Designing a minibinder for a bacterial ChrR-like cupin

An arginine on one of the target's loops stands out at this site, met in the starting design by two acidic side chains and two hydrophobic ones. The target is a bacterial ChrR-like cupin domain-containing protein, and the binder has 83 residues. Every structure and outcome here is computed, and none comes from an experiment.

The target sequence is: MSSNVVPEQTQTHHMPEYRRPEDMEWEMGRFKNKTKFLFHTRAERPTEPNAGFLRYEPGAGFRLHKHDFAQVWYVIEGEFNMGGKMYGPGTVVFHPDPHIEEALSTETGGTLFFVQYQGPTTGGRPVYDGRMNIQGEPPAITEQDLEH

The starting binder is: GVRPATDEEIDRSKEAIEEYIREDEELTDYDFEVRRIVAYVLNGNTVYTAKVPHSNEDGKEFVQYIKAVLDSDGNVLSVNDLI

Predicted starting complex, target first:
Amino acid sequence: MSSNVVPEQTQTHHMPEYRRPEDMEWEMGRFKNKTKFLFHTRAERPTEPNAGFLRYEPGAGFRLHKHDFAQVWYVIEGEFNMGGKMYGPGTVVFHPDPHIEEALSTETGGTLFFVQYQGPTTGGRPVYDGRMNIQGEPPAITEQDLEH
Amino acid sequence: GVRPATDEEIDRSKEAIEEYIREDEELTDYDFEVRRIVAYVLNGNTVYTAKVPHSNEDGKEFVQYIKAVLDSDGNVLSVNDLI
Repeated sequence: MSSNVVPEQTQTHHMPEYRRPEDMEWEMGRFKNKTKFLFHTRAERPTEPNAGFLRYEPGAGFRLHKHDFAQVWYVIEGEFNMGGKMYGPGTVVFHPDPHIEEALSTETGGTLFFVQYQGPTTGGRPVYDGRMNIQGEPPAITEQDLEH
Repeated sequence: GVRPATDEEIDRSKEAIEEYIREDEELTDYDFEVRRIVAYVLNGNTVYTAKVPHSNEDGKEFVQYIKAVLDSDGNVLSVNDLI
């Protein structure tokens, strides 16, 4: 049985995928929140993100915890207390990998958009050196680095 | 590199998620089902993402989304709720 196929290097340009959240139902979550989970990472392209919407009802929230992945939030609607400070629509939150997730509460309720992606705890690596090394100045990104 | 996860790697990852759920005292009264969304090996680590519906005797229902990462020896590196 031959298992040694050396693939030719090819570059496939995939088409965009579109999701309309109005075509989905909200799923009730653990923290009295609702989720429309639009995109999941695919096994054949494991560096692509998860993405979706989180909706919180008035009075919902969660306590301090931690995550071993990277994430960006965008506040679409509502007012959120995050870590004791108030943040409203247009706020962008970056969660490094790994991150502390501060306690969140909302009297108004609201809606967030999230994107989650791999970081060093998952075995991913940044474009420039393959590690999330904070010691010293990171090396410059080259055209060769971008071709990976 | 990336490759498909083996059945053994998948089973170990699923067990890690089940243990994570069972260790949570707030969830002890819920029945749950771990449904695989995706599993693969990235740079030697098994990555397994699951959708986990819960239900209890009072008729309450909710869904967790959980990601587990295990190393090549099967040690749990992380297990996290995604939402």

That arginine is the target's Arg30. All replacements are made in the binder, and each variant is compared with the parent, the best design so far.

1. Is complex formation predicted to be favoured or disfavoured by valine 63 to isoleucine with glutamine 64 to glutamate? Favoured. On the third strand, Ile63 keeps the backbone hydrogen bond to the target's Met28 and adds packing against its Glu27. Gln64 only grazed the target's Arg30, whereas Glu64 forms a salt bridge with it. Either change could be responsible, and both pass into the new parent.

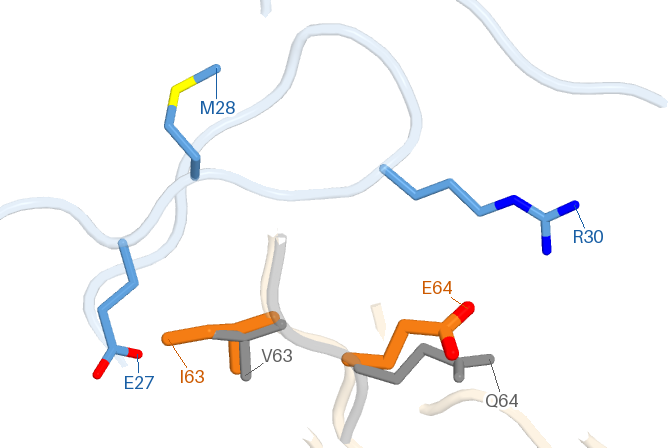
Valine 63 to isoleucine and glutamine 64 to glutamate by the target's Glu27, Met28 and Arg30, with old side chains gray, new ones orange and target residues blue. Each close-up shows one of several predicted models, with close polar atoms joined by dashes; some don't hold up in repeat predictions, and the text doesn't count them.

2. Would the binder be expected to bind better or worse after arginine 35 to isoleucine, glutamate 64 to alanine and lysine 67 to asparagine? Worse. Position 35 has no lasting target contact either way. Ala64 gives up the salt bridge to the target's Arg30, and Asn67 loses lysine's hydrogen bonds to the target's Gln118 and Thr122. Both losses are plausible causes.

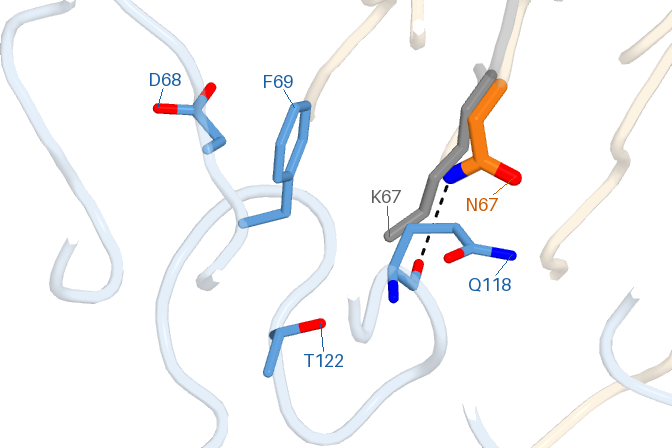
Lysine 67 to asparagine near the target's Gln118 and Thr122.

3. Does asparagine 80 to serine come out better, worse or tied in predicted binding? Worse. On the fourth strand, serine still hydrogen bonds to the backbone of the target's Asp68 and rests against its Phe69, but no longer reaches its His67. The shorter side chain probably fills this spot less well.

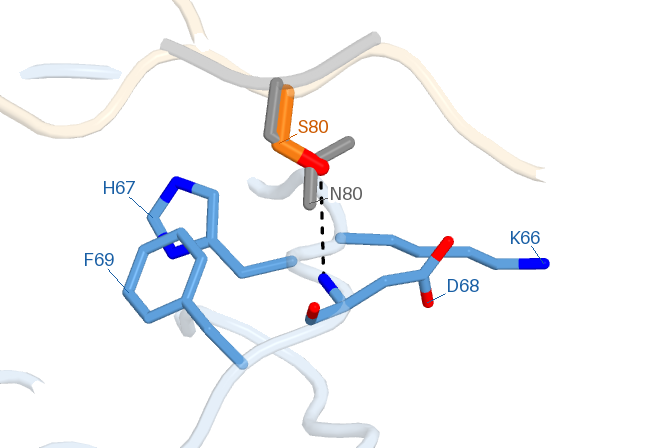
Asparagine 80 to serine beside the target's His67, Asp68 and Phe69.

4. Do we keep or toss valine 38 to aspartate with tyrosine 40 to phenylalanine? Toss; predicted binding worsens. On the first strand, Asp38 gains a hydrogen bond to the backbone of the target's Ala43 but brings negative charge near its Glu44. Phe40 retains the ring packing but lacks the hydroxyl that bonded to the target's Gln118. The two effects cannot be separated.

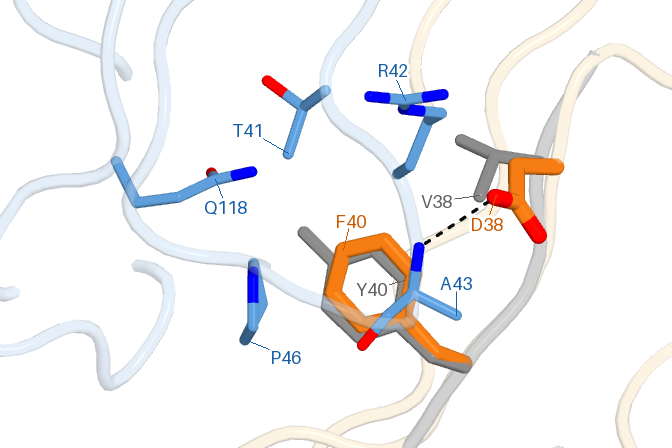
Valine 38 to aspartate and tyrosine 40 to phenylalanine by the target's Arg42, Ala43, Pro46 and Gln118.

5. Do phenylalanine 62 to leucine and asparagine 80 to lysine favour or disfavour the modelled complex? They strongly disfavour it. Leu62 leaves the target's Gly29 and Arg30 for its Met28, Ile134 and Gln135. Lys80 trades the target's Asp68 and Phe69 for its Lys66 and Gly124. The binder shifts as a whole, and new contacts with the target's Arg131 evidently do not compensate.

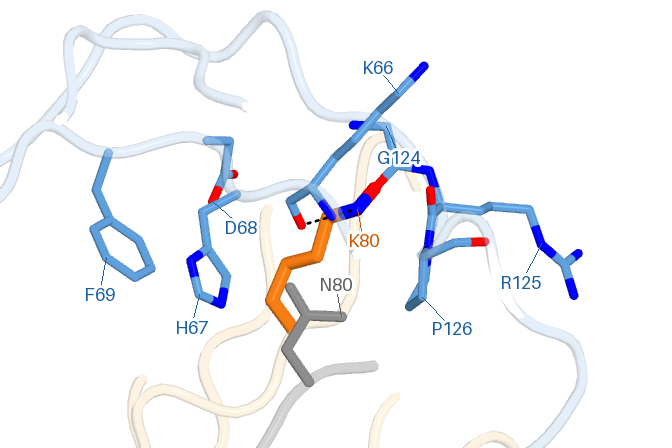
Asparagine 80 to lysine near the target's Lys66, His67, Asp68 and Gly124.

6. Should binding be better or worse after tyrosine 40 to phenylalanine and phenylalanine 62 to methionine? Worse, the prediction says. Phe40 again lacks the hydrogen bond to the target's Gln118, and Met62 lies against the target's Met28 and Gly29 without covering its Arg30. The binder's Glu26 also loses its salt bridges, although its Asp81 gains one.

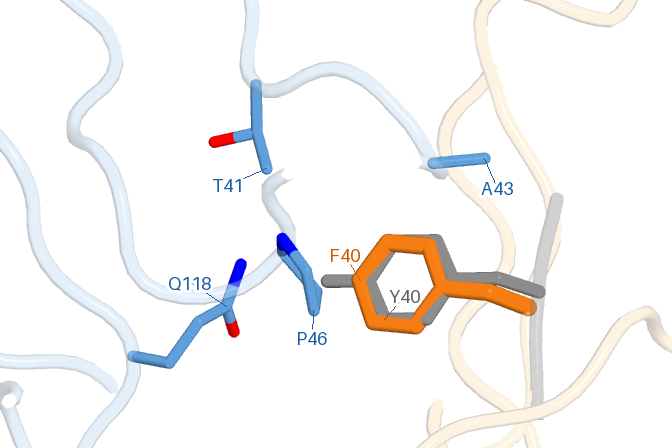
Tyrosine 40 to phenylalanine by the target's Thr41, Ala43, Pro46 and Gln118.

7. Where does phenylalanine 62 to valine fall in predicted binding: better, worse or level? Far worse. Valine touches the target's Met28 and Gly29 but loses Arg30, and as a lone replacement it isolates this position. A flat ring can lie across a glycine and along an arginine side chain, which a small branched group probably cannot imitate.

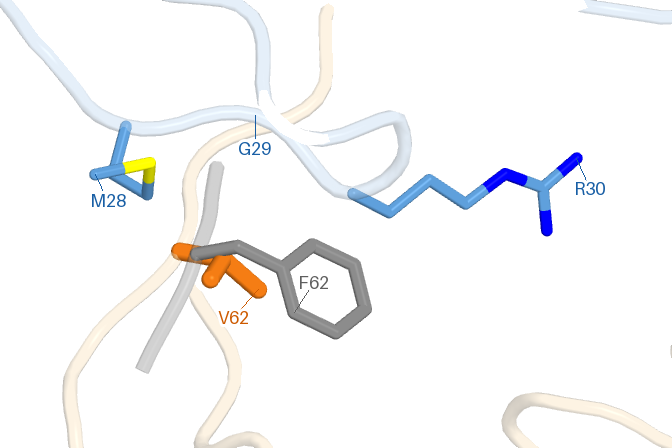
Phenylalanine 62 to valine against the target's Met28, Gly29 and Arg30.

8. Shall we keep leucine 27 to tyrosine, leucine 42 to tyrosine and leucine 82 to glutamine? No; computed binding worsens greatly. Tyr27 stays on the target's Arg30 and adds a hydrogen bond to its backbone, but Tyr42 loses the target's Gly123. Gln82 holds the backbone hydrogen bond to the target's Gln116 while giving up leucine's packing on Phe37, Phe69 and Gln116. A polar group may suit that aromatic patch poorly, though three changes share the result.

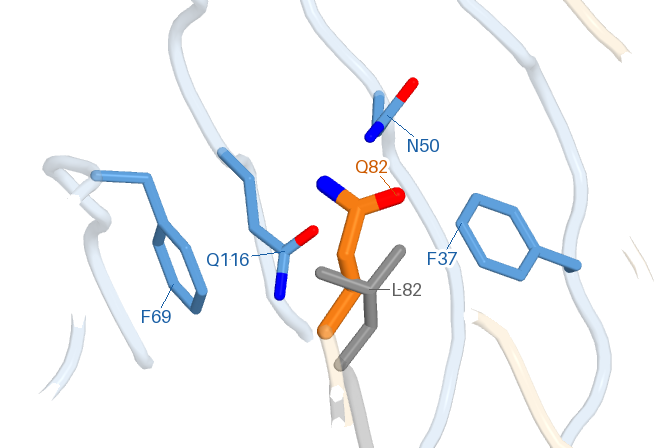
Leucine 82 to glutamine near the target's Phe37, Phe69 and Gln116.

9. Is the complex expected to be favoured or disfavoured by phenylalanine 62 to tyrosine with aspartate 81 to asparagine? Disfavoured. Tyr62 still covers the target's Gly29 and Arg30, adding Met28, and Asn81 keeps the backbone hydrogen bond to the target's His67. The binder's Glu26 loses a salt bridge to the target's Arg63, but the contacts offer no clear explanation.

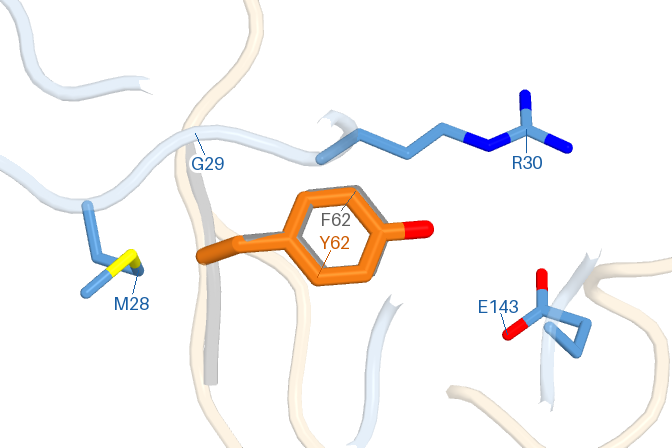
Phenylalanine 62 to tyrosine by the target's Met28, Gly29 and Arg30, with the parent overlaid on the variant's pose.

10. Would modelled binding improve or decline after leucine 27 to aspartate, isoleucine 37 to leucine and tyrosine 40 to isoleucine? It declines sharply. Asp27 loses contact with the target's Arg30 despite the opposite charge. Leu37 sits on the target's His40 as before, while Ile40 keeps the target's Ala43 and Pro46 but loses Thr41 and Gln118. Thinner packing at two places may explain the drop.

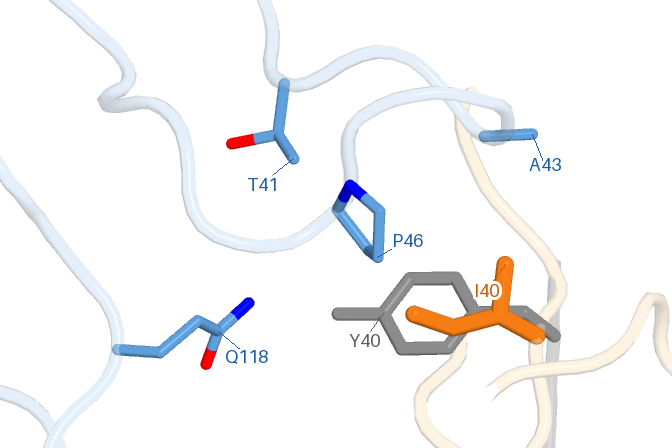
Tyrosine 40 to isoleucine by the target's Thr41, Ala43, Pro46 and Gln118.

11. Is lysine 67 to asparagine, on its own, predicted to be better, worse or a tie? Worse. The hydrogen bonds to the target's Gln118 and Thr122 vanish, and nothing takes their place. Asparagine can form such bonds, so the likely problem is reach from the third strand.

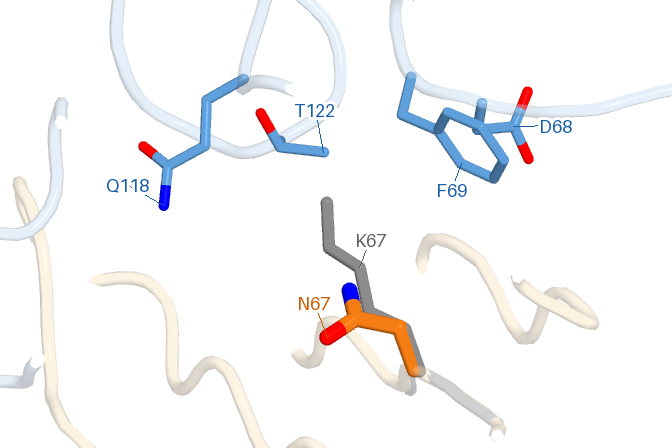
Lysine 67 to asparagine with the target's Asp68, Phe69, Gln118 and Thr122.

12. Is leucine 82 to valine one to keep or to toss? Toss; expected binding falls. In the binder's tail, valine retains the target's Phe37 and the backbone hydrogen bond to its Gln116, but no longer packs against Phe69 or Gln116. Hydrophobic character alone seems insufficient without leucine's length.

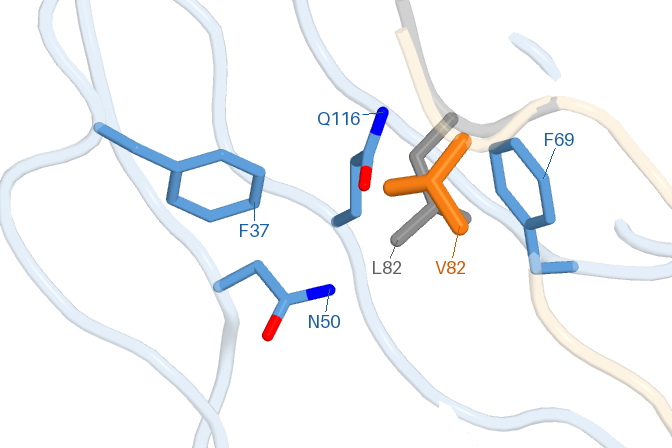
Leucine 82 to valine near the target's Phe37, Phe69 and Gln116.

13. Does leucine 27 to isoleucine favour or disfavour complex formation? Neither; the prediction is about the same. Both side chains lean from a binder loop onto the target's Arg30, so this contact appears to tolerate either branching pattern. The parent keeps leucine.

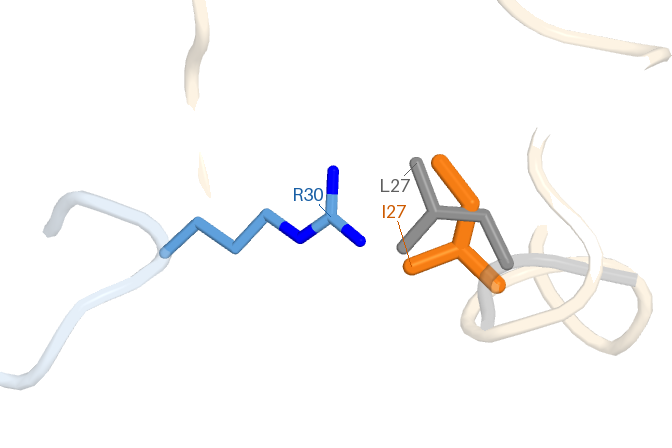
Leucine 27 to isoleucine against the target's Arg30.

14. Would the binder be predicted to do better or worse after tyrosine 20 to phenylalanine, threonine 49 to serine and valine 79 to arginine? Better. None of the old residues held a steady target contact. Now Phe20, on the first helix, lies against the target's Gly130 and Arg131, and Ser49 brushes its Gln118. Arg79 forms a salt bridge with the target's Asp129 and backbone hydrogen bonds with its Tyr128 and Gly130. The pose shifts, letting the binder's Asp24 and Glu64 pair with the target's Arg131, while the binder's Tyr40 loses its bond to Gln118. Engaging this additional loop probably outweighs the losses, and all three replacements enter the parent.

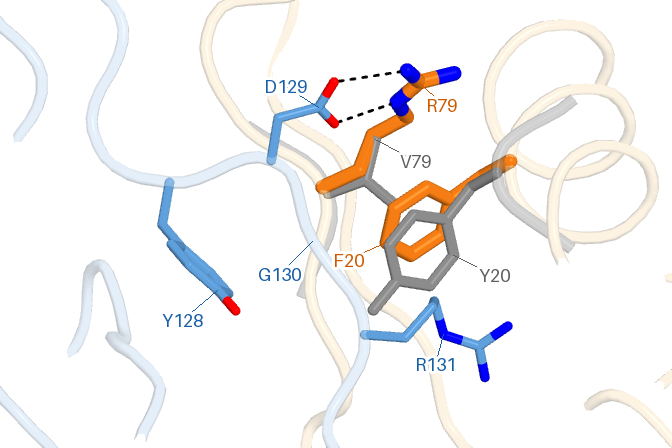
Valine 79 to arginine and tyrosine 20 to phenylalanine along the target's Tyr128, Asp129, Gly130 and Arg131.

15. How does arginine 79 to histidine compare in computed binding: better, worse or even? Worse. Histidine only grazes the target's Tyr128, losing the salt bridge to Asp129 and both backbone hydrogen bonds. A long, positively charged side chain probably helps hold that loop against the fourth strand.

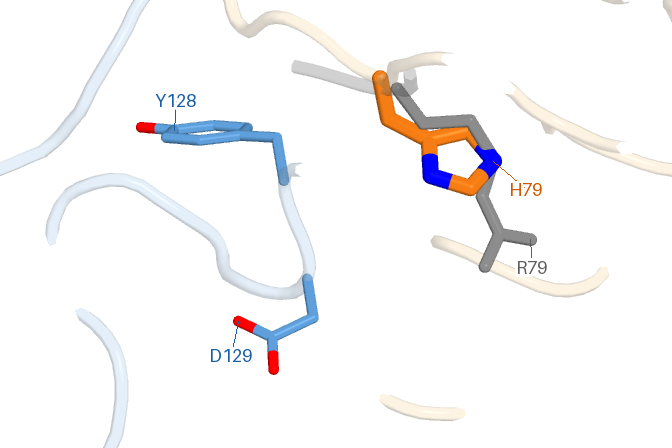
Arginine 79 to histidine by the target's Tyr128 and Asp129.

16. Do we keep or discard glutamate 26 to glutamine, tyrosine 40 to methionine and phenylalanine 62 to aspartate? Discard; predicted binding is far worse. The binder adopts a different pose. Gln26 leaves the target's Arg30 for its Phe31 and the stretch around Arg63, Met40 moves to the target's Pro139 and Ile141, and Asp62 pairs with the target's Lys32. Removing a charge and two rings together may leave too little to anchor the parent's pose.

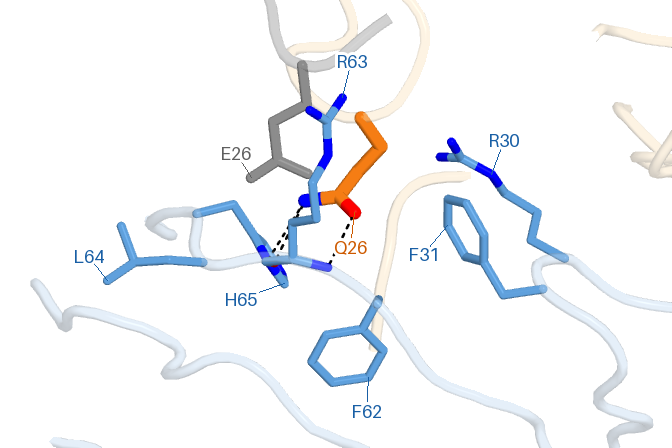
Glutamate 26 to glutamine near the target's Arg30, Phe31, Arg63 and His65, with the parent overlaid on the variant's pose.

17. Is the modelled complex favoured or disfavoured by tyrosine 40 to histidine? Disfavoured. Histidine keeps the packing on the target's Ala43 and Pro46 and even restores a hydrogen bond to its Gln118. The contacts do not explain the decline, but they show that this bond alone does not make a better design.

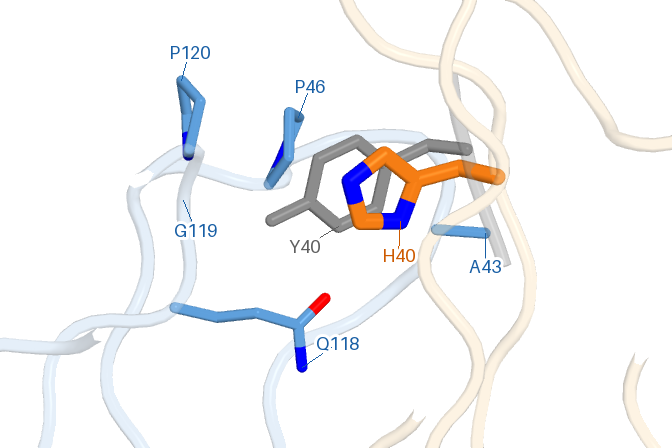
Tyrosine 40 to histidine by the target's Ala43, Pro46 and Gln118.

18. Should we expect better or worse binding after asparagine 45 to valine, glutamate 61 to leucine and glutamate 64 to alanine? Worse. Val45 exchanges a faint touch on the target's Thr122 for packing on its Pro120, and position 61 only skims the target's Met28 either way. Ala64 forfeits salt bridges to the target's Arg30 and Arg131, and the binder's Phe20 loses its contacts too. The missing charge at 64 is a likely contributor, though it is never tested alone.

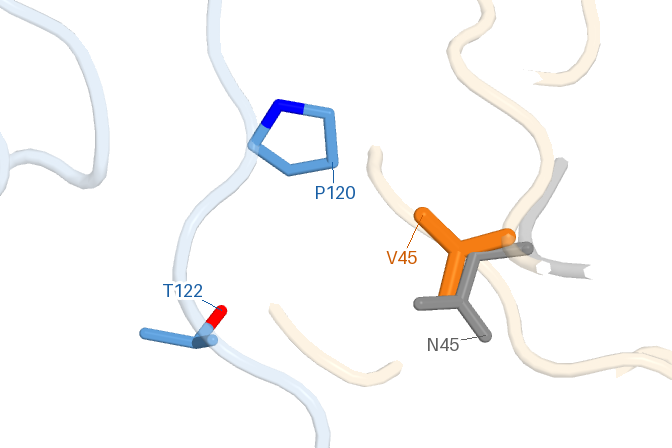
Asparagine 45 to valine near the target's Pro120 and Thr122.

19. Does leucine 77 to glycine give better, worse or equal predicted binding? Better, and it is carried forward. From the fourth strand, leucine only brushed the target's loop between Gly124 and Tyr128, and glycine just as lightly touches Pro126, Tyr128 and Asp129. Removing the side chain may let the loop settle closer, but the contacts do not establish this.

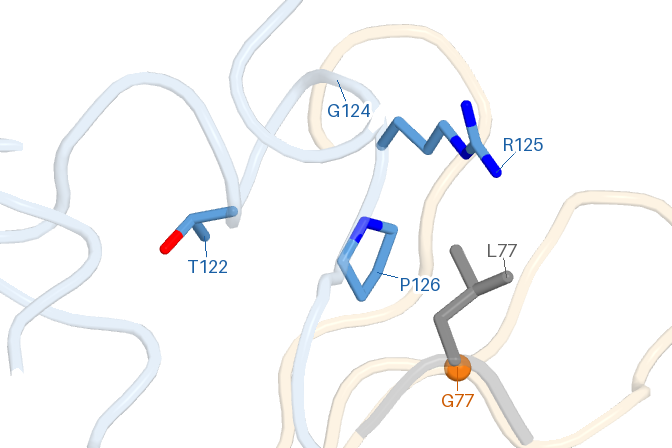
Leucine 77 to glycine beside the target's Gly124, Arg125 and Pro126.

This last variant is the best overall, with a confidently modelled interface and far better predicted binding than the start. It carries Phe20, Ser49, Ile63, Glu64, Gly77 and Arg79.

Its sequence is: GVRPATDEEIDRSKEAIEEFIREDEELTDYDFEVRRIVAYVLNGNTVYSAKVPHSNEDGKEFIEYIKAVLDSDGNVGSRNDLI

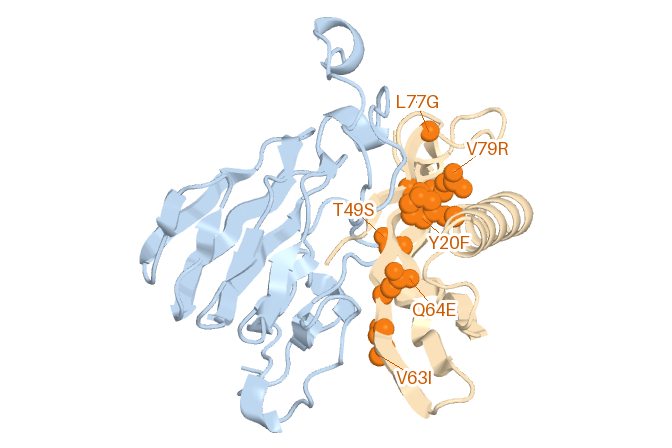
The final complex, with the target pale blue, the binder pale orange and side chains that differ from the start as orange spheres.

What, then, does this target want? Around its Arg30, the predictions favour phenylalanine at binder position 62, leucine or isoleucine at 27, and acidic residues at 24, 26 and 64, with Ile63 bonded to the backbone of the target's Met28. Along the target's loop from Tyr128 to Arg131, they favour arginine at 79 and glycine at 77, accompanied by Phe20, whose separate contribution is untested. Elsewhere they favour tyrosine at 40 against the target's Pro46, lysine at 67 reaching its Gln118 and Thr122, asparagine at 80 by its His67, and leucine at 82 against its Phe69.

The predictions weigh against shortening the side chains at 67, 79, 80 and 82, or shrinking the rings at 40 and 62. Every variant that removes the negative charge at 26 or 64 also fares worse, though always alongside other replacements. An added hydrogen bond is no guarantee of a better prediction, while the best design keeps the original anchors and also engages a neighbouring target loop.